How does an antibody grip a surface where acidic and basic side chains sit side by side, broken up by prolines and only a little exposed hydrocarbon? A charge that suits one neighbour may repel the next, and burying a polar group costs energy unless it finds a partner. That is the problem posed by this largely helical site on a nitroreductase domain-containing protein from Actinomycetes.

The target: MLAERFSPYRFDPSVAVDGRALGLLLEAARWAPSAGNSQPWGFFTSRPGEPDHDRVLPHLAPSSARWAADAGLLVVALTRRYVDDTQLLYSEFAEYDLGQAIAHMTFQAQAMGLATHQFRAFDLEGLTKELKPNPGWVIVSMVAVGKAADEPLKTRTRRSLADVRSAPWSPVP

The starting antibody Fv: VH: QVQLTESGPGLVAPSQSLSITCTVSGFSRTGNIIHWVRQPPGKGLEWLVVIAGEEFTYYNSALKSRLSISKDNSKSQVFLKMNSLQTDDTAMYYCARGLNMEYWGQGTTLTVSS VL: DIELTQSPATLSVTPGDSVSLSCRASQSIDDFLHWYQQKSHESPRLLIKYADRLMSGIPSRFSGSGSGTDFTLSINSVETEDFGMYFCQQVLQYPYTFGGGTKLEIK

Co-folded model of the target and the binder:
């Protein structure tokens, strides 16, 4: 299952992510573990045809717009980085925990026959001004979710299990 | 089905100001991505401006000093204003919708003549 | 601004001929190019997005190719309804710009 997961560069625009599917994706994310149960994640979601989708699309960089715009769902992933409008960190693990929530969402999507593609090629400043999150919340990444319309590369590489286990203590190349 | 209808004054004198309205139907009353494009008689297409969401606009720099764009989400309308009209502003004015400008109105003709 | 140069300016053909229309960009735009058709007294119609992606409802005799600076719109076996103007548009960066157009006319 996990070895078959991939990040598509094409989505089938005829396949919708309906309200039930969106609910299951968010449910998977909200059950992620977090430091001190701080739950430092938030999501802005939009689907084709919704007014909020037109607020997100113009802020995509061209390199992501060409494939992400066809996805059945776009997710803007936020973390609570600061306590309100201060410079105090809310949690040193805020982005780490957001990553866990997105991983939960990714696995739920895979189980439903959908694919995800996380990306950063968007205008962060412009999207922040558009969405106006509360003080302390920052946009970290986006996730496109939908039915994949391409296939993974036939050969995909991963570092060996031995390397994954030992890389921090291996000689610098 | 998405439909776009442009409306404007038709004939105006030089140096006056103009307002052209794009009315959008198809159930997206807020957050529409709307472009304006003009076409002088017998000539090519010139992209003018885009408006989207609450905070996104971008003007063609060649015309920026004379253009402004605004919207009324309650009426699903987008307004293009142009000041200091000259005879070479005579053109068909189109609005188009979508990230890839997938939907176009029929256009409205503006003639700038004394 | 990114300039697009279309050639030829006019292409006179007989129905049934196959044709190619050229669009050249002043700098690389990768595949960020759209093709439009405009028939007499009509609004432009998007035919192809991102150089080679045919829009739904457009006949398969239309195809696009190219990347970087040189792009081609091909029409296999021109039909009478295909006569009109064809424009390319770059969508890599604002301001979006159009080519000057190619007129496809009956010989």
């Amino acid at each position: 299952m996990l070895a078959e997961r991939f990040s598509p560069y094409r989505f089938d625009p005829s396949v919708a992510v309906d309200g039930r599917a969106l609910g299951l994706l968010l449910e998977a994310a909200r059950w992620a573990p977090s430091a001190g149960n701080s739950q430092p994640w938030g999501f802005f979601t939009s689907r084709p045809g919704e007014p909020d989708h037109d607020r997100v699309l113009p802020h995509l960089a061209p390199s992501s717009a060409r494939w992400a715009a066809d996805a059945g769902l776009l997710v803007v992933a936020l973390t609570r980085r600061y306590v309100d409008d201060t410079q105090l960190l809310y949690s040193e693990f805020a982005e780490y925990d957001l990553g866990q929530a997105i991983a939960h969402m990714t696995f739920q999507a895979q189980a439903m026959g959908l694919a995800t593609h996380q990306f950063r090629a968007f205008d962060l400043e412009g999207l922040t001004k558009e969405l106006k999150p509360n003080p302390g919340w920052v946009i970290v990444s986006m996730v496109a979710v939908g039915k994949a319309a391409d296939e993974p590369l036939k050969t995909r590489t991963r570092r060996s299990l031995a390397d994954v286990r030992s890389a921090p203590w291996s000689p610098v190349p | 089905q998405v439909q776009l209808t442009e409306s404007g004054p038709g004939l105006v004198a030089p140096s006056q100001s103009l307002s052209i309205t794009c009315t959008v139907s198809g159930f997206s009353r807020t957050g529409n991505i709307i472009h304006w494009v003009r076409q002088p008689p017998g000539k090519g297409l010139e992209w003018l401006v885009v408006i989207a969401g609450e905070e996104f606009t971008y003007y063609n720099s060649a015309l920026k000093s004379r253009l402004s764009i605004s919207k009324d989400n309650s009426k699903s309308q987008v307004f293009l204003k142009m000041n200091s009209l000259q005879t070479d502003d005579t053109a068909m004015y189109y609005c188009a919708r979508g990230l890839n400008m997938e939907y176009w109105g029929q256009g409205t003709t503006l003639t700038v003549s004394s | 601004d990114i300039e697009l140069t279309q050639s030829p300016a006019t292409l006179s053909v007989t129905p049934g001929d196959s044709v190619s229309l050229s669009c050249r960009a002043s700098q690389s735009i990768d595949d960020f190019l759209h093709w439009y058709q405009q028939k007499s007294h009509e609004s432009p119609r998007l035919l192809i997005k991102y150089a080679d992606r045919l829009m739904s409802g457009i006949p398969s005799r239309f195809s696009g190719s190219g990347s970087g600076t040189d792009f081609t719109l091909s029409i296999n076996s021109v039909e009478t309804e295909d006569f009109g103007m064809y424009f390319c548009q770059q969508v890599l960066q604002y301001p979006y710009t159009f080519g000057g157009g190619t007129k496809l006319e009956i010989k």

H: and L: mark the antibody's heavy and light chains, target residues have no prefix, and numbering runs sequentially along each chain. All structures and binding changes here come from computation, with nothing measured in the lab.

In the starting design, our first lead, H:I33 and H:F56 flank P58, while H:E55 forms a salt bridge with K132. The light chain gathers around R66, which pairs with L:D31 and rests against L:F32 and L:Y50. Each variant is built on the current lead and compared with it.

Per the model, H:G31M together with H:G53L probably impairs recognition of the target severely. Both glycines lie at the fringe of contact, H:G31 in CDR-H1 by D54 and H:G53 in CDR-H2 by D54, R55 and E130. The variant cannot be placed reliably on the target. Large hydrophobic side chains may crowd this charged surface, though the pair cannot tell us which mutation is responsible.

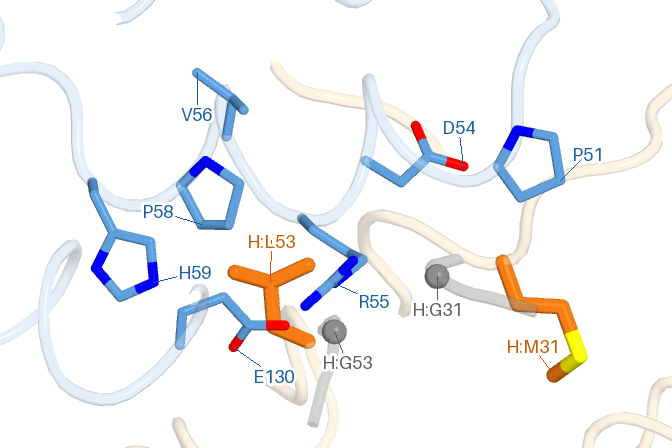
H:G31M and H:G53L, laid onto the earlier design's pose near D54, R55 and E130, with old side chains in gray, new ones in orange and target residues in blue. These views use one predicted model apiece and draw its polar contacts as dashes; a bond that most other predictions lack is treated as absent in the text.

Variant H:G53A with H:L99R, scored against the target, shows a large predicted loss in affinity. H:L99, in CDR-H3, grazes L57, A65 and A69, a nonpolar patch with little to offer an arginine. Even alanine might also disturb a loop shaped around glycine. With no dependable pose and both changes made at once, either could be the cause.

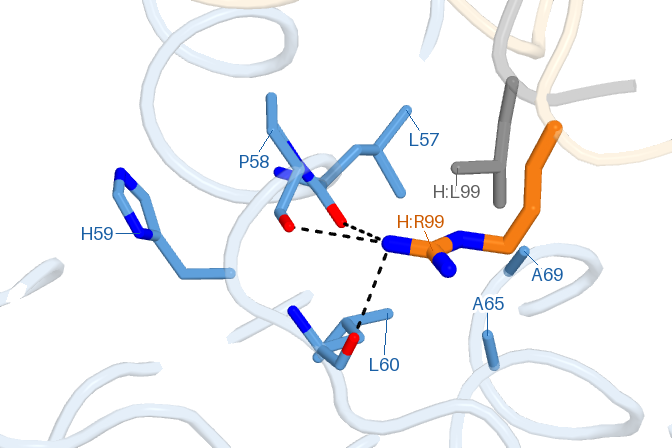
H:L99R near L57, A65 and A69.

It seems from the prediction that the L:L92E variant binds far less strongly than the current lead. This CDR-L3 leucine only brushes P62, and with glutamate the binding geometry becomes uncertain. A proline ring cannot compensate a charge, which may contribute, but so light a contact hardly explains so large a drop.

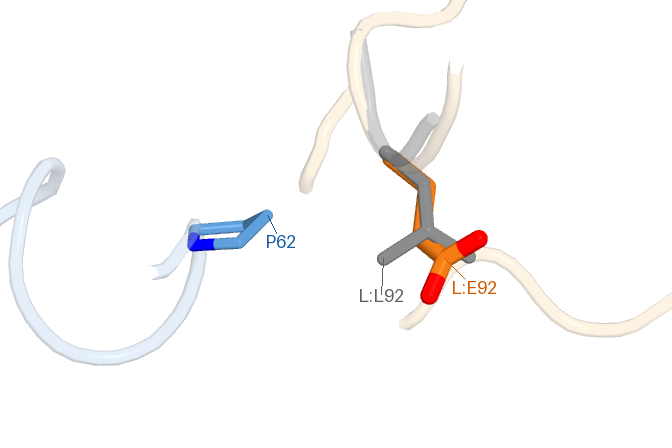
L:L92E beside P62.

The binder bearing L:R53K is expected to stick much worse than the current lead. In CDR-L2, L:R53 lies against R10 and hydrogen bonds to the backbone of R66, despite the positive charge on both. The lysine version finds no convincing pose. Since the charge is retained, arginine's reach and flat, hydrogen-bonding guanidinium group are probably what matter.

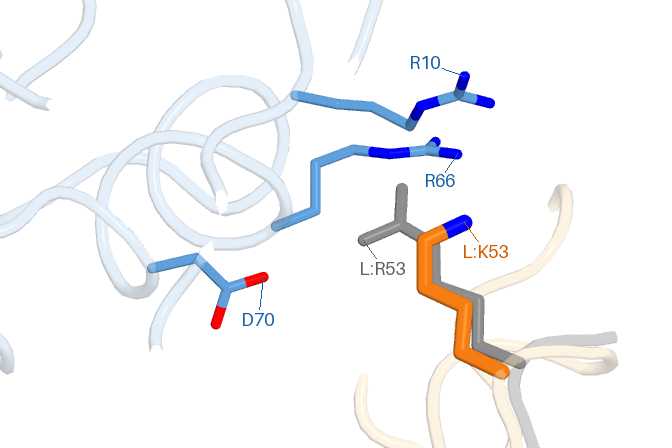
L:R53K near R10, R66 and D70.

Computed affinity following H:G53I turns out far lower. Replacing the glycine that skirts D54, R55 and E130 is enough, by itself, to leave the model unsure of the complex. Every replacement tried here has been part of a losing variant, suggesting that the loop needs glycine's small size or backbone freedom, though only isoleucine is tested alone.

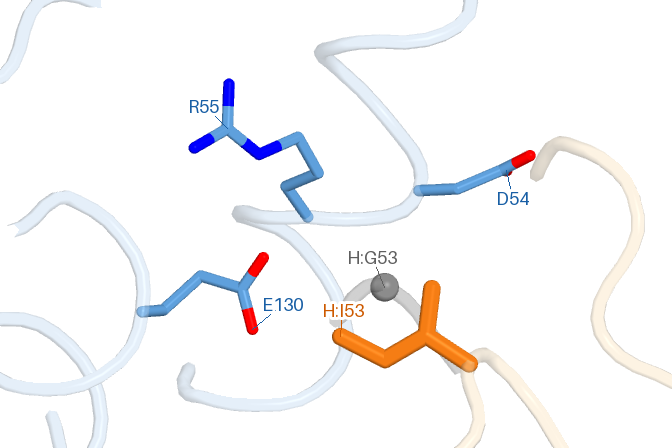
H:G53I near D54, R55 and E130.

The H:I33V change is predicted to hurt binding. The CDR-H1 isoleucine nestles against D54, L57 and P58, and the valine variant has no trustworthy placement. Valine is just one carbon smaller, so the full length of isoleucine may be needed to reach this partly hydrophobic patch.

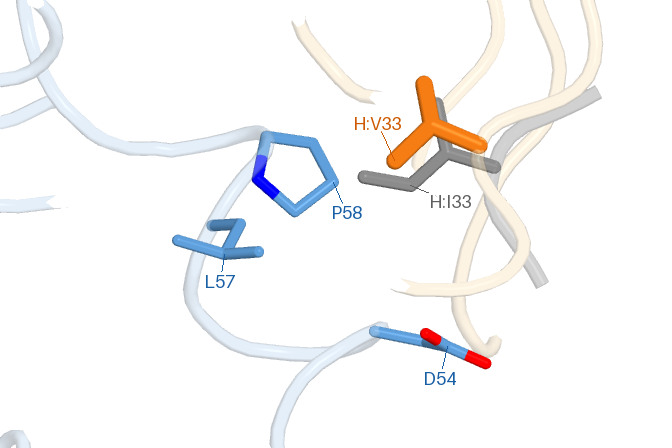
H:I33V facing D54, L57 and P58.

Per the model, L:F32L probably enhances recognition of the target. The CDR-L1 leucine touches P62 and R66 just as phenylalanine does, and L:R53 gains a salt bridge with D70. Perhaps the smaller, more flexible side chain lets the light chain settle more closely. This variant becomes the current lead.

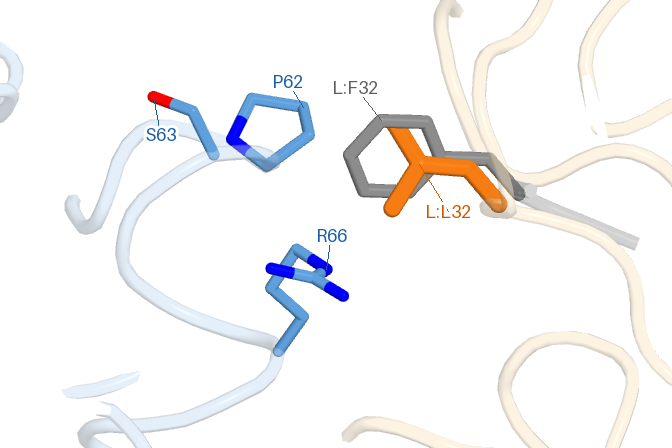
L:F32L beside P62, S63 and R66.

Variant H:E54K, scored against the target, brings a large predicted gain in affinity. The backbone hydrogen bond from this CDR-H2 position to E130 persists, and the lysine now lies along R55. Over in CDR-H1, H:F27 picks up contact with G49, and H:R29 with P13 and P48. Putting a positive charge next to R55 looks unpromising, but E130 and D54 are also in this region, and lysine's long stem can make contact while its tip stays in water. That may let the whole heavy chain seat better. H:E54K joins L:F32L in the lead.

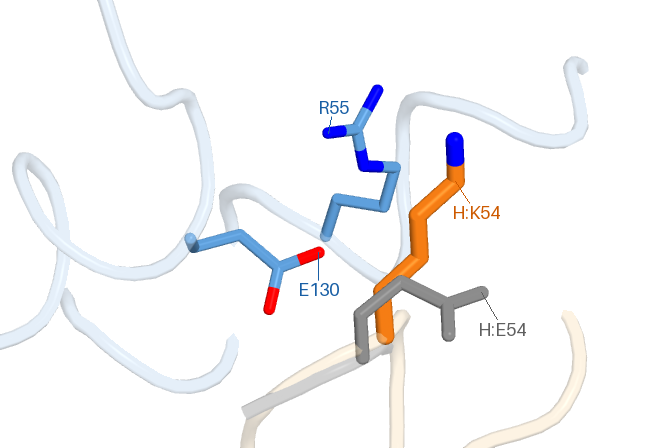
H:E54K near R55 and E130.

It seems that the L:Y94K variant binds much less strongly than the current lead, going by the model. The CDR-L3 tyrosine has no consistent contact with the target, yet lysine here leaves the pose unresolved. The contacts offer no explanation, although the ring could be supporting the antibody's own loops.

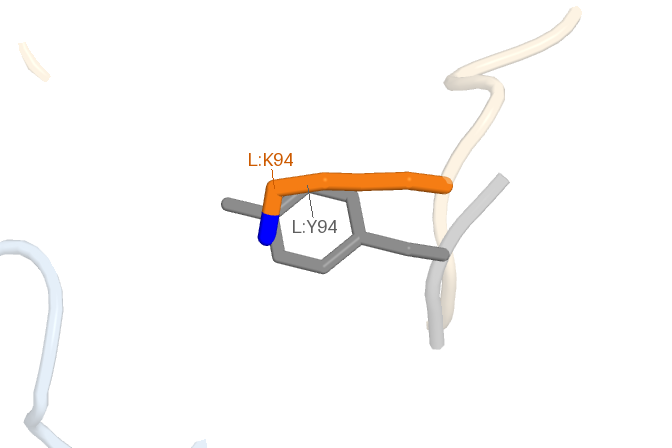
L:Y94K, with no target residue close enough to be drawn.

The binder bearing H:R29W is predicted to stick far worse than the current lead. In the lead, this CDR-H1 arginine hydrogen bonds to the backbones of P13, A69, D70 and A71 and leans on P13 and P48, while its own backbone bonds to that of G49. The tryptophan variant cannot be docked with any certainty. A rigid indole with a single donor is presumably a poor substitute for a flexible side chain that can serve several carbonyls at once.

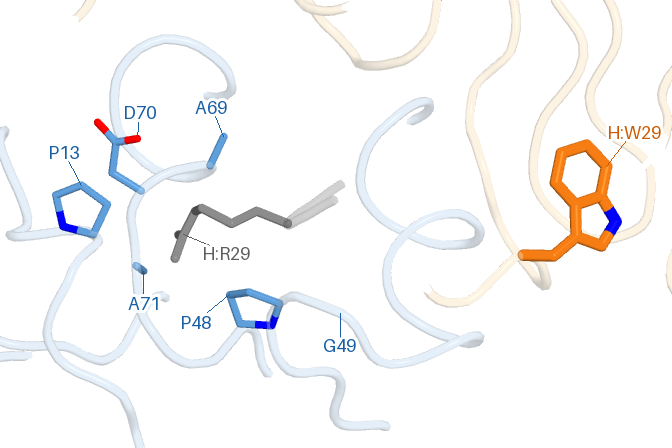
H:R29W, laid onto the earlier design's pose among P13, P48, G49, A69, D70 and A71.

Modelled affinity following H:K54L turns out much lower. Leucine keeps the backbone bond to E130 but rests against that residue instead of R55. Although L:R53 gains contact with R10, CDR-H1 loosens: H:R29 loses its backbone bond to G49, H:N32 its backbone bond to D54, and H:T30 its contact with L57. Merely removing the original negative charge therefore seems insufficient, and lysine's length, positive tip or both probably count.

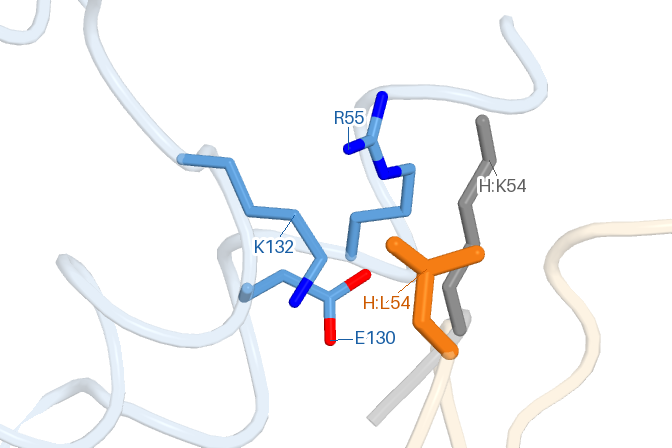
H:K54L near R55, E130 and K132.

The combined H:N32Q and L:L32H change hurts predicted binding badly. Glutamine preserves the backbone bond from CDR-H1 to D54. Histidine stays against P62 and hydrogen bonds to its backbone but gives up R66, while L:L92 also comes to rest on P62. Meanwhile, H:R29 loses its bonds to A69, D70 and A71. That loss plausibly outweighs the new contacts, but it cannot be assigned to either mutation.

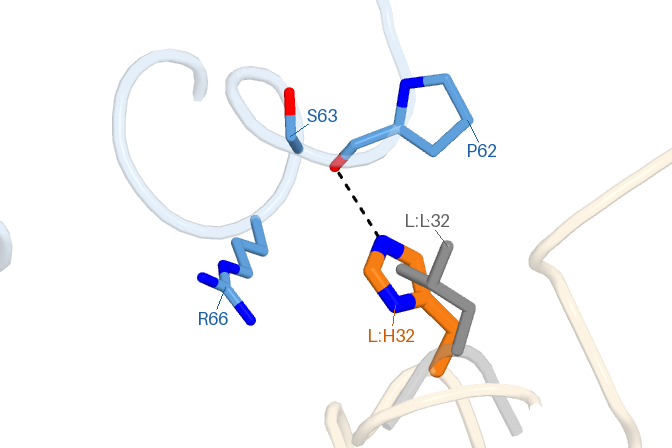
L:L32H beside P62, S63 and R66.

Per the model, L:L32I probably leaves recognition of the target intact. Like histidine, isoleucine keeps P62 and lets go of R66, and L:L92 again meets P62. This suggests that a medium-sized aliphatic group against the proline matters more than touching R66 from this position. With no clear gain, the lead keeps leucine.

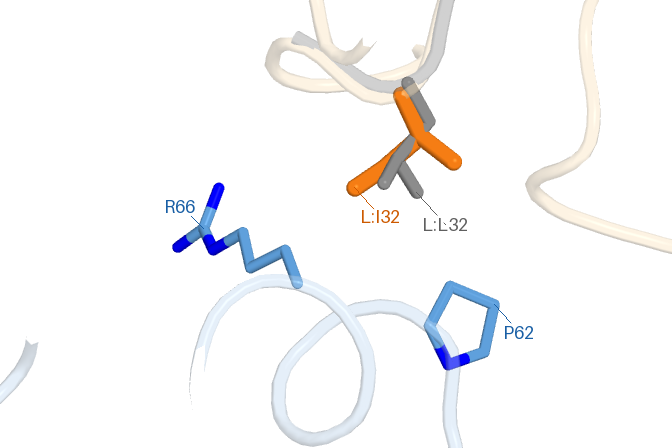
L:L32I beside P62 and R66.

Variant H:T30S with L:Y96P, scored against the target, gives a predicted gain in affinity. In CDR-H1, threonine sits against L57, whereas serine only skims H53, D54 and L57. Neither tyrosine nor proline at the CDR-L3 position makes a lasting target contact. Subtle changes in loop shape are possible, but the contacts do not explain the gain, and neither mutation can claim it alone. Both enter the lead.

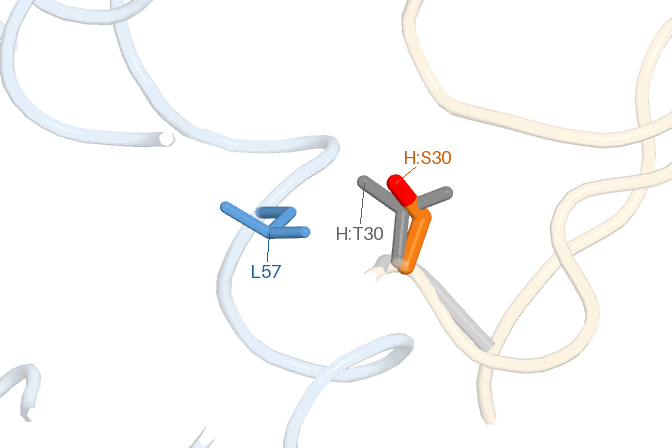
H:T30S near L57.

It seems that the variant combining H:K54G and L:D31W binds far less strongly than the current lead, as computed. Glycine retains only a faint touch on R55 and E130, and the CDR-L1 tryptophan lies against R66 where aspartate forms a salt bridge. L:D52 takes up a salt bridge with R66, and H:F27 and H:R29 gain contact with P48 and D70 respectively. However, H:I33 slips off P58, and H:E55 no longer rests against K129 and E130. The interface appears to shift at the expense of its central packing, and either mutation could be driving that.

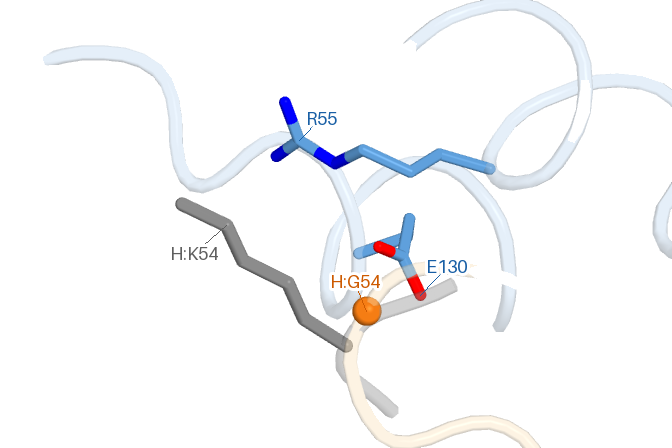
H:K54G near R55 and E130.

The best design overall carries H:T30S, H:E54K, L:F32L and L:Y96P. It is predicted to bind far better than the starting antibody, and the model is confident of its interface.

Its sequence: VH: QVQLTESGPGLVAPSQSLSITCTVSGFSRSGNIIHWVRQPPGKGLEWLVVIAGKEFTYYNSALKSRLSISKDNSKSQVFLKMNSLQTDDTAMYYCARGLNMEYWGQGTTLTVSS VL: DIELTQSPATLSVTPGDSVSLSCRASQSIDDLLHWYQQKSHESPRLLIKYADRLMSGIPSRFSGSGSGTDFTLSINSVETEDFGMYFCQQVLQYPPTFGGGTKLEIK

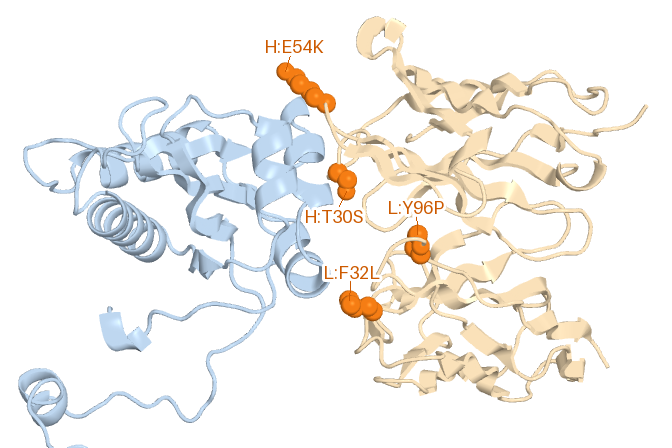
The whole final complex, with the target in pale blue, the binder in pale orange and side chains that differ from the start as orange spheres.

For this target, the predictions favor an arginine at H:29 that reaches the backbones of P13, A69 and D70, and a full-length isoleucine at H:33 against L57 and P58. In CDR-H2, they favor glycine at H:53, whose backbone bonds to D54 in the final design, and lysine at H:54 beside R55 and E130. On the light chain, they favor leucine or isoleucine at L:32 against P62, and arginine at L:53 for the backbone of R66. H:S30 and L:P96 are supported only as a pair. The final interface also uses H:E55 with K132, H:F56 with P58 and H59, and L:D31 and L:Y50 with R66, though none of these is varied on its own.

The predictions argue against bulky hydrophobic replacements at H:29, H:53 and H:54, and against new charges at L:92 and L:94, however peripheral those positions look. They also caution against assuming that a conservative swap is harmless at H:33 or L:53, where the precise shape of the side chain appears to count.